The target is a bacterial acyl carrier protein.

Target sequence: MSTSDTVRSILVSKVYVEVPINEMDDDAGLRDDFGVDSLGFVELRAQLEDTFGIEIEDDDFNADNFSTIANIVGYVDRVKNGDAVGAPSTAQNT

Starting nanobody, numbered sequentially along its chain: QVQLVESGGGLVQVGGSLRLSCVVSGSDGKFLIVGWYRQAPGKRREMVADILMTWFENYAGSVKGRFTISRDNAKKTSYLQMNNVKPEDTGVYYCRLLSRGSYWGQGTQVTVSS

Predicted starting complex, target first:
């Protein structure tokens, strides 16, 4: 199961986003388009840590990493590959 | 042992301003949500504002545009800036912390006089 598939599953089953998985655009906003509130983001963080066996530092729990599914997937993949937590930016140079 | 202490309450005239502070001592984990609630006599405690970390703020409709929540992680302190206060803002203001547990301060009285 891909990181993206797992994130979508968490959003539906643990955060209770009402958007069907097959309608979740990777670039849609979790807050504005999926209706995730403060408690939903806290639950999401906890579920990502538990499911992927990672520790998400406070400095990484921010809009840059958590605004969209694509942001979350990129963050999780960087952390799983041993990149420094809290400094993910070098891979984003285009 | 986690404790929350509110300060800055008092008497304020209608249209005036007041700044509340909430200092957190101790820790049982990461400070995830800091919020401010209020309770007028004979009414239920209601949410006024909360902030997720330092980036996601929410406000009750009745205070939007007049109140601002903020947080200083280094000082373990939350602030509620109350501007253009109205008589309906009168009540006891409580800070709340969600970390591993859910904690409340003892409250600070705000009284808006005309």
């Amino acid at each position: 199961m891909s990181t993206s598939d797992t994130v979508r599953s968490i959003l539906v089953s643990k955060v209770y986003v009402e958007v069907p998985i097959n309608e979740m655009d990777d670039d849609a906003g979790l807050r504005d388009d999926f209706g995730v509130d403060s408690l939903g983001f806290v639950e999401l963080r906890a579920q990502l840590e538990d499911t992927f066996g990672i520790e998400i530092e406070d400095d990484d729990f921010n809009a840059d990493n958590f605004s969209t599914i694509a942001n979350i997937v990129g963050y999780v993949d960087r952390v799983k590959n041993g990149d420094a937590v809290g400094a993910p930016s070098t891979a984003q140079n285009t | 042992q986690v404790q929350l202490v509110e300060s800055g309450g008092g008497l304020v005239q209608v249209g005036g301003s007041l700044r509340l502070s909430c200092v957190v001592s101790g820790s049982d984990g990461k400070f995830l949500i800091v919020g401010w609630y209020r309770q007028a006599p004979g009414k239920r405690r209601e949410m006024v504002a909360d902030i997720l970390m330092t980036w996601f703020e929410n406000y009750a409709g009745s205070v939007k545009g007049r109140f601002t929540i903020s947080r200083d992680n280094a000082k373990k302190t939350s602030y509620l800036q109350m501007n253009n206060v109205k008589p309906e803002d009168t009540g006891v203001y409580y800070c709340r912390l969600l970390s591993r547990g859910s904690y409340w301060g003892q409250g600070t009285q705000v009284t808006v006089s005309s």

Every structure and binding outcome here is a computed prediction, and none has been measured in the laboratory.

## Mutant 1: L52->V

Problem: In the binder's CDR2 loop, L52 rests against target S38, F41 and F61. What happens with the shorter valine?

Solution: Predicted affinity holds about level, and the starting design is kept. V52 only grazes S38, and the binder shifts. Its I33 and M53 lose contacts, but new ones may compensate, including a salt bridge from binder K30 to target D59.

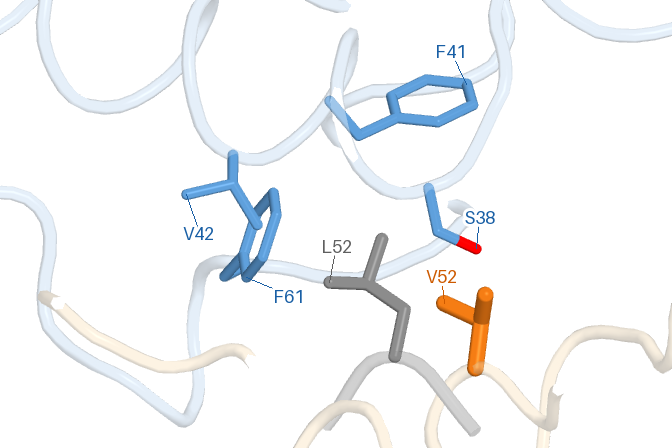
L52->V beside target S38, F41, V42 and F61, with the old side chain gray, the new one orange and target residues blue. Only one of the repeated predictions is pictured each time, with dashes for its possible hydrogen bonds; the text follows the consensus of the predictions, so the two can differ.

## Mutant 2: K30->T

Problem: Binder K30, in CDR1, lies against target D58. How does a small, neutral threonine compare beside this acid?

Solution: Predicted affinity rises, making this the best design so far. T30 keeps the contact and adds a hydrogen bond to target D58, while the backbone of binder E57 gains one to target R31. A short hydroxyl side chain may be easier to hold in place than a flexible lysine.

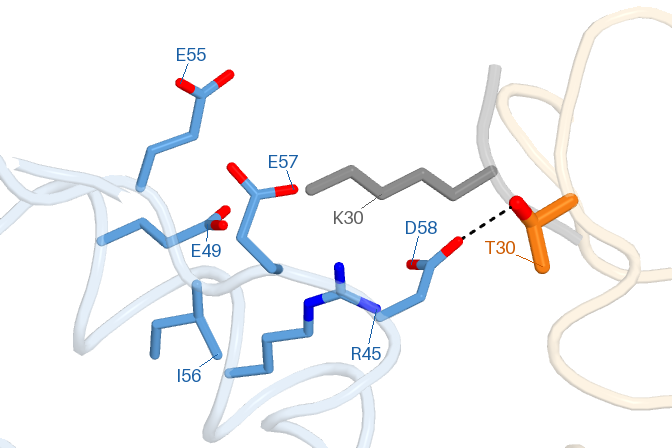
K30->T with target R45, E49, E55, I56, E57 and D58.

## Mutant 3: W55->I

Problem: Binder W55, in CDR2, touches target F41, F61, N62 and F66. What does isoleucine, also hydrophobic, do here?

Solution: The mutant scores far below the best design so far. No reliable binding arrangement emerges, so its contacts are unknown. Isoleucine probably cannot span this aromatic patch as the broad tryptophan ring does.

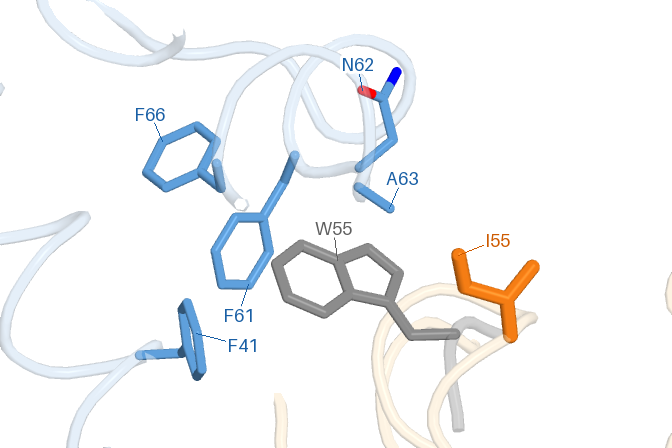
W55->I among target F41, F61, N62, A63 and F66.

## Mutant 4: F56->G

Problem: Next along CDR2, F56 leans on target R31 and F41. What follows when glycine removes the side chain?

Solution: Predicted affinity falls. G56 hardly reaches R31, and the binder moves, with its L32 leaving target V42 and its I33 leaving target L39 and V42. The ring seems to help set the binder's orientation.

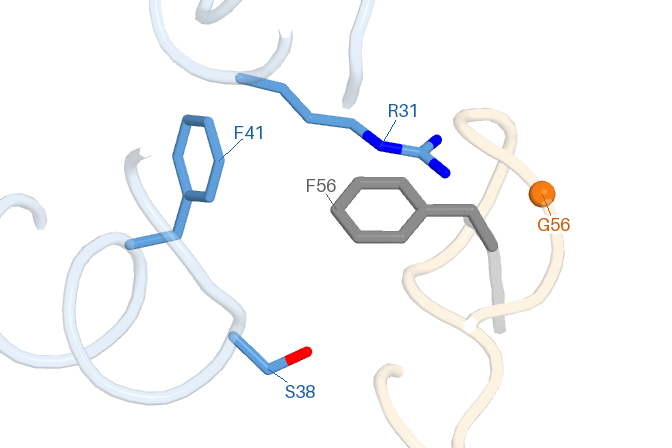
F56->G near target R31, S38 and F41.

## Mutant 5: N58->R

Problem: Binder N58, in CDR2, hydrogen-bonds to target S38. How does a long, positive arginine fare in its place?

Solution: Predicted affinity falls steeply, and the binder cannot be placed with confidence. Arginine may be too bulky for the site, or be repelled by nearby target R31.

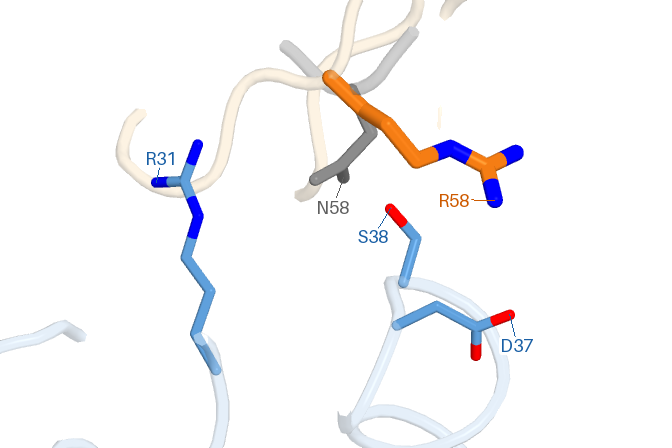
N58->R alongside target R31, D37 and S38.

## Mutant 6: L32->F

Problem: In CDR1, binder L32 meets target V42. What is the effect of a larger, aromatic side chain?

Solution: This mutant scores far below the best design so far. With no dependable model of the complex, we can only suspect that the rigid ring crowds a space that accommodates leucine.

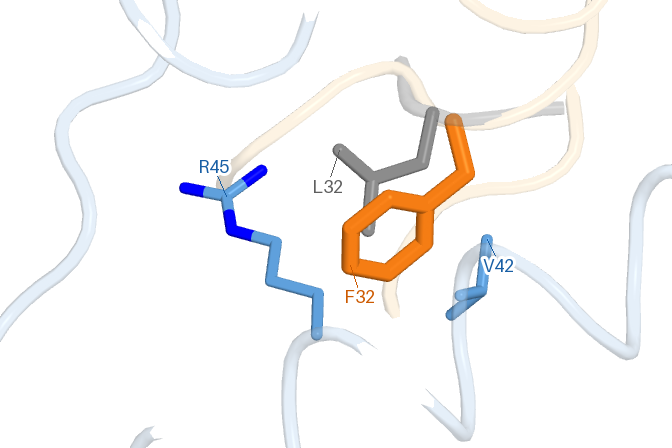
L32->F next to target V42 and R45.

## Mutant 7: D50->I

Problem: Binder D50, in CDR2, forms a hydrogen bond with target S38. What if the position becomes a nonpolar isoleucine?

Solution: There is a large fall in predicted affinity, and the binder's placement becomes uncertain. Isoleucine's side chain cannot accept a hydrogen bond, which is plausibly part of the cost.

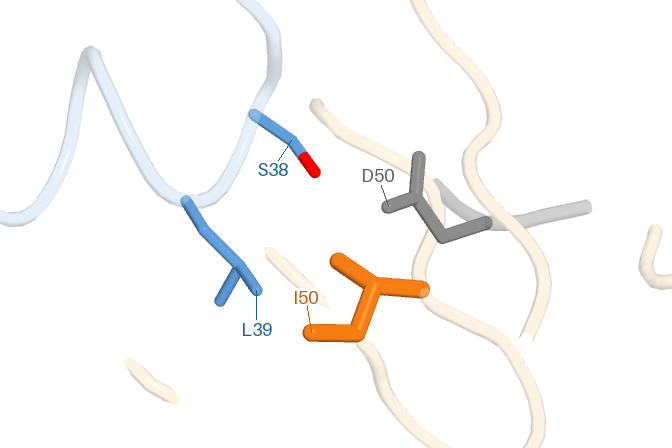
D50->I with target S38 and L39.

## Mutant 8: N58->D

Problem: Return to binder N58 and its hydrogen bond to target S38. What does aspartate, similar in shape but negative, bring?

Solution: The mutant scores above the best design so far, so N58->D is carried forward with K30->T. The new aspartate only brushes target R31, D37 and S38. Attraction to R31 is a likely reason for the gain, and would also fit the opposite result with arginine.

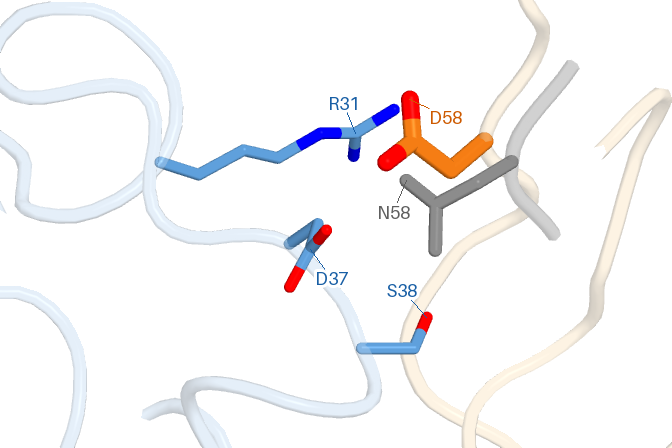
N58->D beside target R31, D37 and S38.

## Mutant 9: W55->I with N58->D in place

Problem: Binder W55 still sits against target F41, F61, N62 and F66. Does isoleucine behave differently in the updated loop?

Solution: Predicted affinity again falls sharply, and no trustworthy pose is found. The new aspartate apparently does not relieve the need for the large ring.

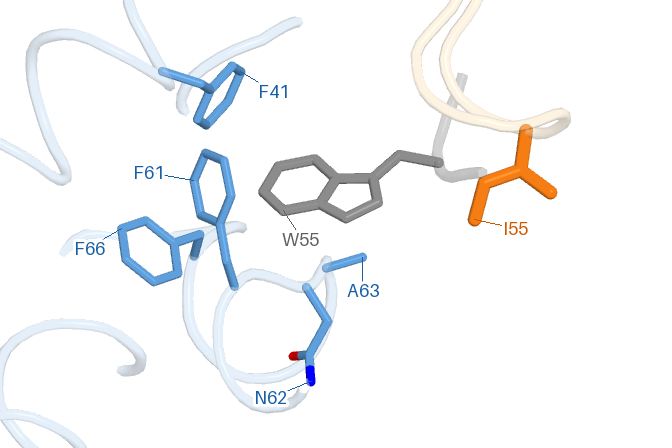
W55->I, laid onto the earlier design's pose, with target F41, F61, N62, A63 and F66.

## Mutant 10: T54->D

Problem: Binder T54, in CDR2, has no consistent contact with the target. Does an aspartate here make a difference?

Solution: Predicted affinity rises, and T54->D joins the best design so far. D54 makes no lasting contact either, so its contacts do not explain the gain. It might favor a loop shape that presents the neighboring side chains well.

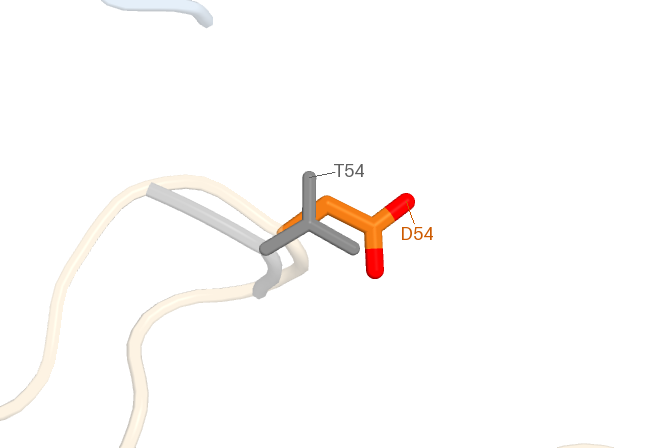
T54->D, with no target residue near enough to draw.

## Mutant 11: W55->I with T54->D in place

Problem: Binder W55 now contacts target A63 as well as F41, F61, N62 and F66. How does isoleucine do with an aspartate next door?

Solution: Once more it scores far below the best design so far, with no convincing placement. The same result in three backgrounds suggests that hydrophobicity alone cannot replace tryptophan's size and shape.

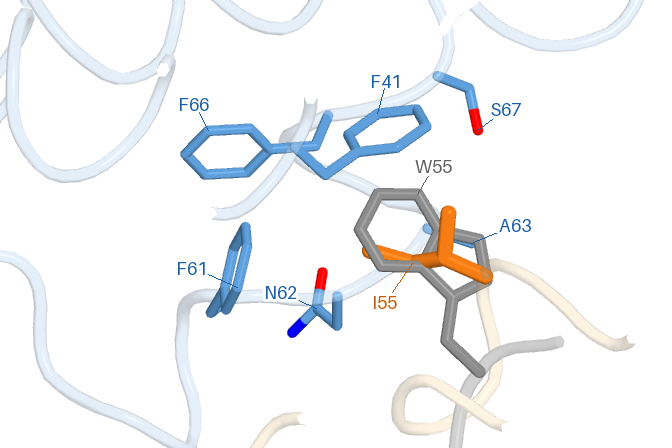
W55->I amid target F41, F61, N62, A63, F66 and S67.

## Mutant 12: E57->I

Problem: Binder E57, in CDR2, hydrogen-bonds to target R31 through its backbone. What comes of changing its side chain to isoleucine?

Solution: Predicted affinity falls a long way. The backbone bond survives, so the contacts offer no explanation. Losing a negative charge in the neighborhood of R31 may matter, or the branched residue may strain the loop.

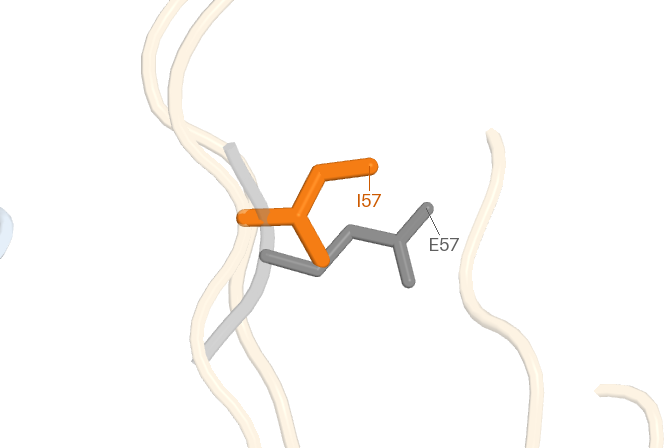
E57->I, with no target residue within drawing range.

## Mutant 13: I33->L

Problem: In CDR1, binder I33 nestles against target S38, L39 and V42. How does its isomer leucine compare?

Solution: The mutant scores below the best design so far. L33 touches the same residues, but binder T30 loses its hydrogen bond and packing with target D58. That loss may outweigh the new contacts of binder L32 with target F61 and of binder D58 with target S38.

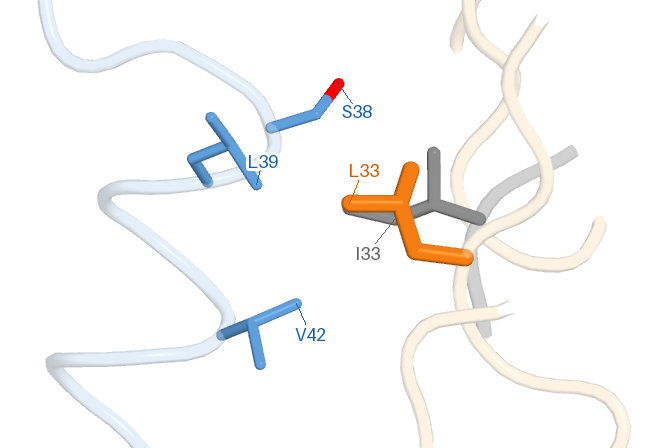
I33->L against target S38, L39 and V42.

## Mutant 14: F56->G in the updated loop

Problem: Binder F56 now touches target R31, S38 and F41. What does glycine do with both new aspartates present?

Solution: Predicted affinity falls, this time steeply. G56 scarcely meets R31 and the binder changes position, its I33 trading target L39 and V42 for F61 while its L52 loses F61. Again the ring appears to keep its neighbors aligned with their partners.

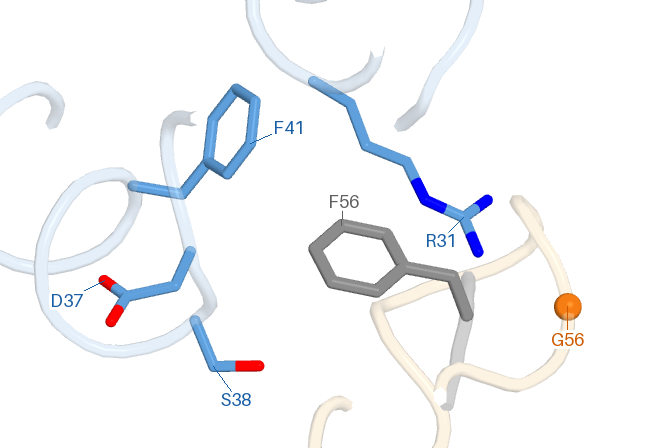
F56->G with target R31, D37, S38 and F41.

## Mutant 15: L52->I

Problem: Binder L52 contacts target S38, F41 and F61. What happens when isoleucine moves the branch closer to the backbone?

Solution: The mutant scores far below the best design so far. I52 keeps S38 and F41, but both it and binder W55 lose F61, and binder I33 exchanges target L39 for F61. Leucine's shape probably suits this arrangement. Valine also lost F61 without a penalty, but in the starting design and with a shift in pose that may have compensated.

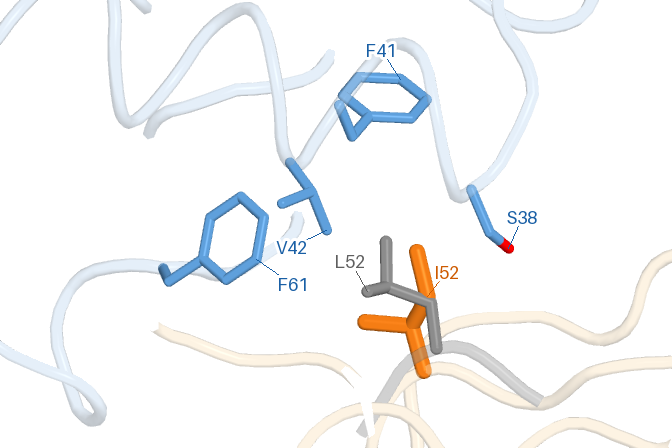
L52->I near target S38, F41, V42 and F61.

## Mutant 16: L52->R

Problem: Consider binder L52 again, against target S38, F41 and F61. What does arginine's longer, charged side chain do there?

Solution: A steep fall in predicted affinity follows. R52 hydrogen-bonds to the backbone of F61 but gives up leucine's packing, and binder I33 and M53 lose hydrophobic contacts. A new salt bridge from binder R100 to target E49 seems too little to offset a charge placed beside the aromatic patch.

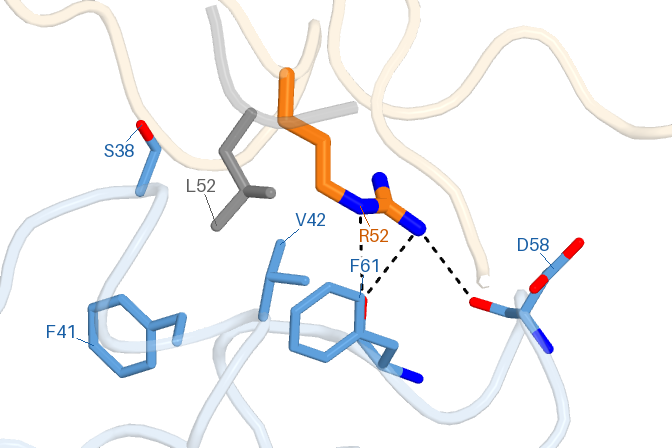
L52->R among target S38, F41, V42, D58 and F61.

## Mutant 17: L98->Q

Problem: Over in CDR3, binder L98 touches target V42. How does the design respond to a polar glutamine?

Solution: It scores far below the best design so far. Q98 finds no steady partner, binder W55 loses target F66, and binder D58 loses a salt bridge it had been making with target R31. Binder F56 gains target D37, but the hydrophobic contact at V42 probably does more to steady the interface.

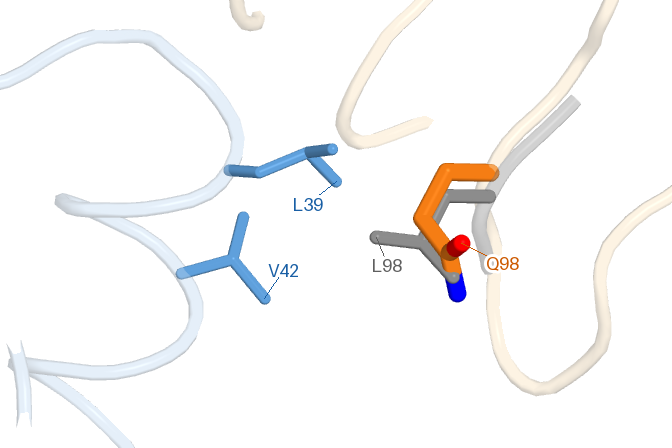
L98->Q beside target L39 and V42.

## Mutant 18: D50->E

Problem: Binder D50 hydrogen-bonds to target S38. What changes with glutamate, which carries the same charge one carbon farther out?

Solution: Predicted affinity falls sharply. The hydrogen bond remains, while binder W55 loses target F66 and binder F56 gains target D37, modest changes for so large an effect. Taken with the isoleucine result, this suggests that length matters here as well as polarity.

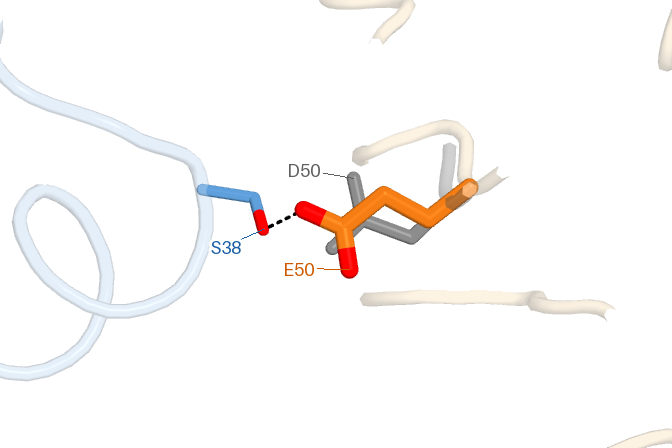
D50->E next to target S38.

## Mutant 19: F56->Y

Problem: Binder F56 lies against target R31, S38 and F41. What does tyrosine's added hydroxyl do?

Solution: The mutant scores below the best design so far. Y56 keeps R31 but loses S38 and F41, although binder W55 gains a hydrogen bond to the backbone of target F61. The hydroxyl may displace the ring from F41, a contact that glycine also loses.

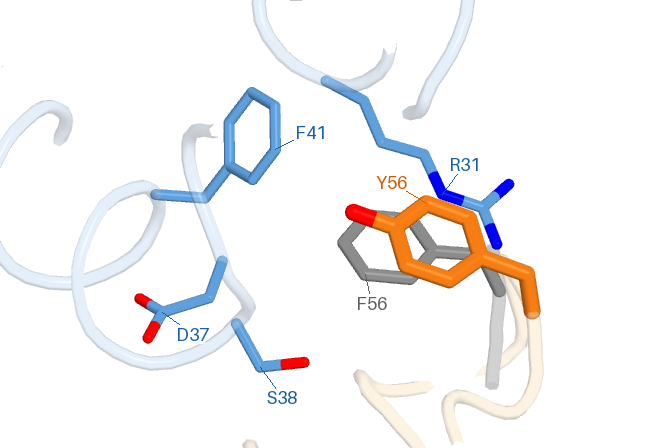
F56->Y with target R31, D37, S38 and F41.

## What this target wants

The best design overall is K30->T + T54->D + N58->D. Its predicted affinity is far above that of the starting design, and its interface is modelled with moderate confidence.

Final sequence: QVQLVESGGGLVQVGGSLRLSCVVSGSDGTFLIVGWYRQAPGKRREMVADILMDWFEDYAGSVKGRFTISRDNAKKTSYLQMNNVKPEDTGVYYCRLLSRGSYWGQGTQVTVSS

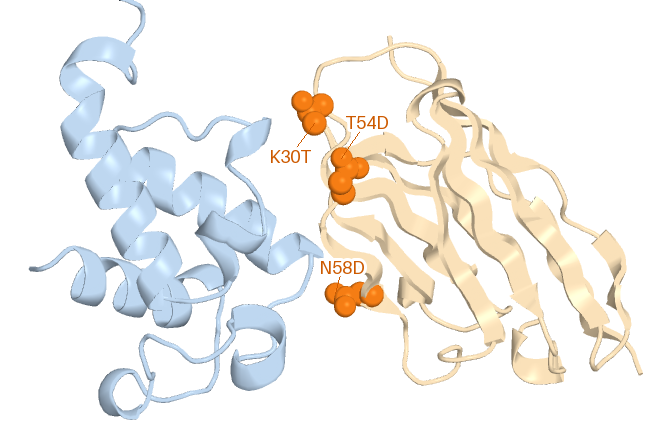
The whole final complex, with the target pale blue, the binder pale orange and the side chains that differ from the start as orange spheres.

The predictions favor a hydrophobic CDR2 fitted to the target's F41, F61 and F66. On the binder, that means a broad tryptophan at 55, phenylalanine at 56 and leucine at 52. Binder M53 also touches this patch, though it is untested. Binder I33 and L98 supply aliphatic contacts around target V42, and leucine is preferred to phenylalanine at binder position 32.

Around that core, the predictions favor short polar side chains: binder T30 for a hydrogen bond to target D58, binder D50 for one to target S38, and binder D58 for a salt bridge to target R31. They also prefer the acidic D54 and E57 in the binder, for reasons the contacts leave open.

They disfavor shrinking the binder's aromatic residues at 55 and 56, placing arginine at 52 or 58, replacing the acids at 50 or 57 with isoleucine, and putting glutamine at 98. Even the conservative substitutions I33->L, L52->I, D50->E and F56->Y lower predicted affinity, so this surface appears to select for side-chain shape as well as chemical class.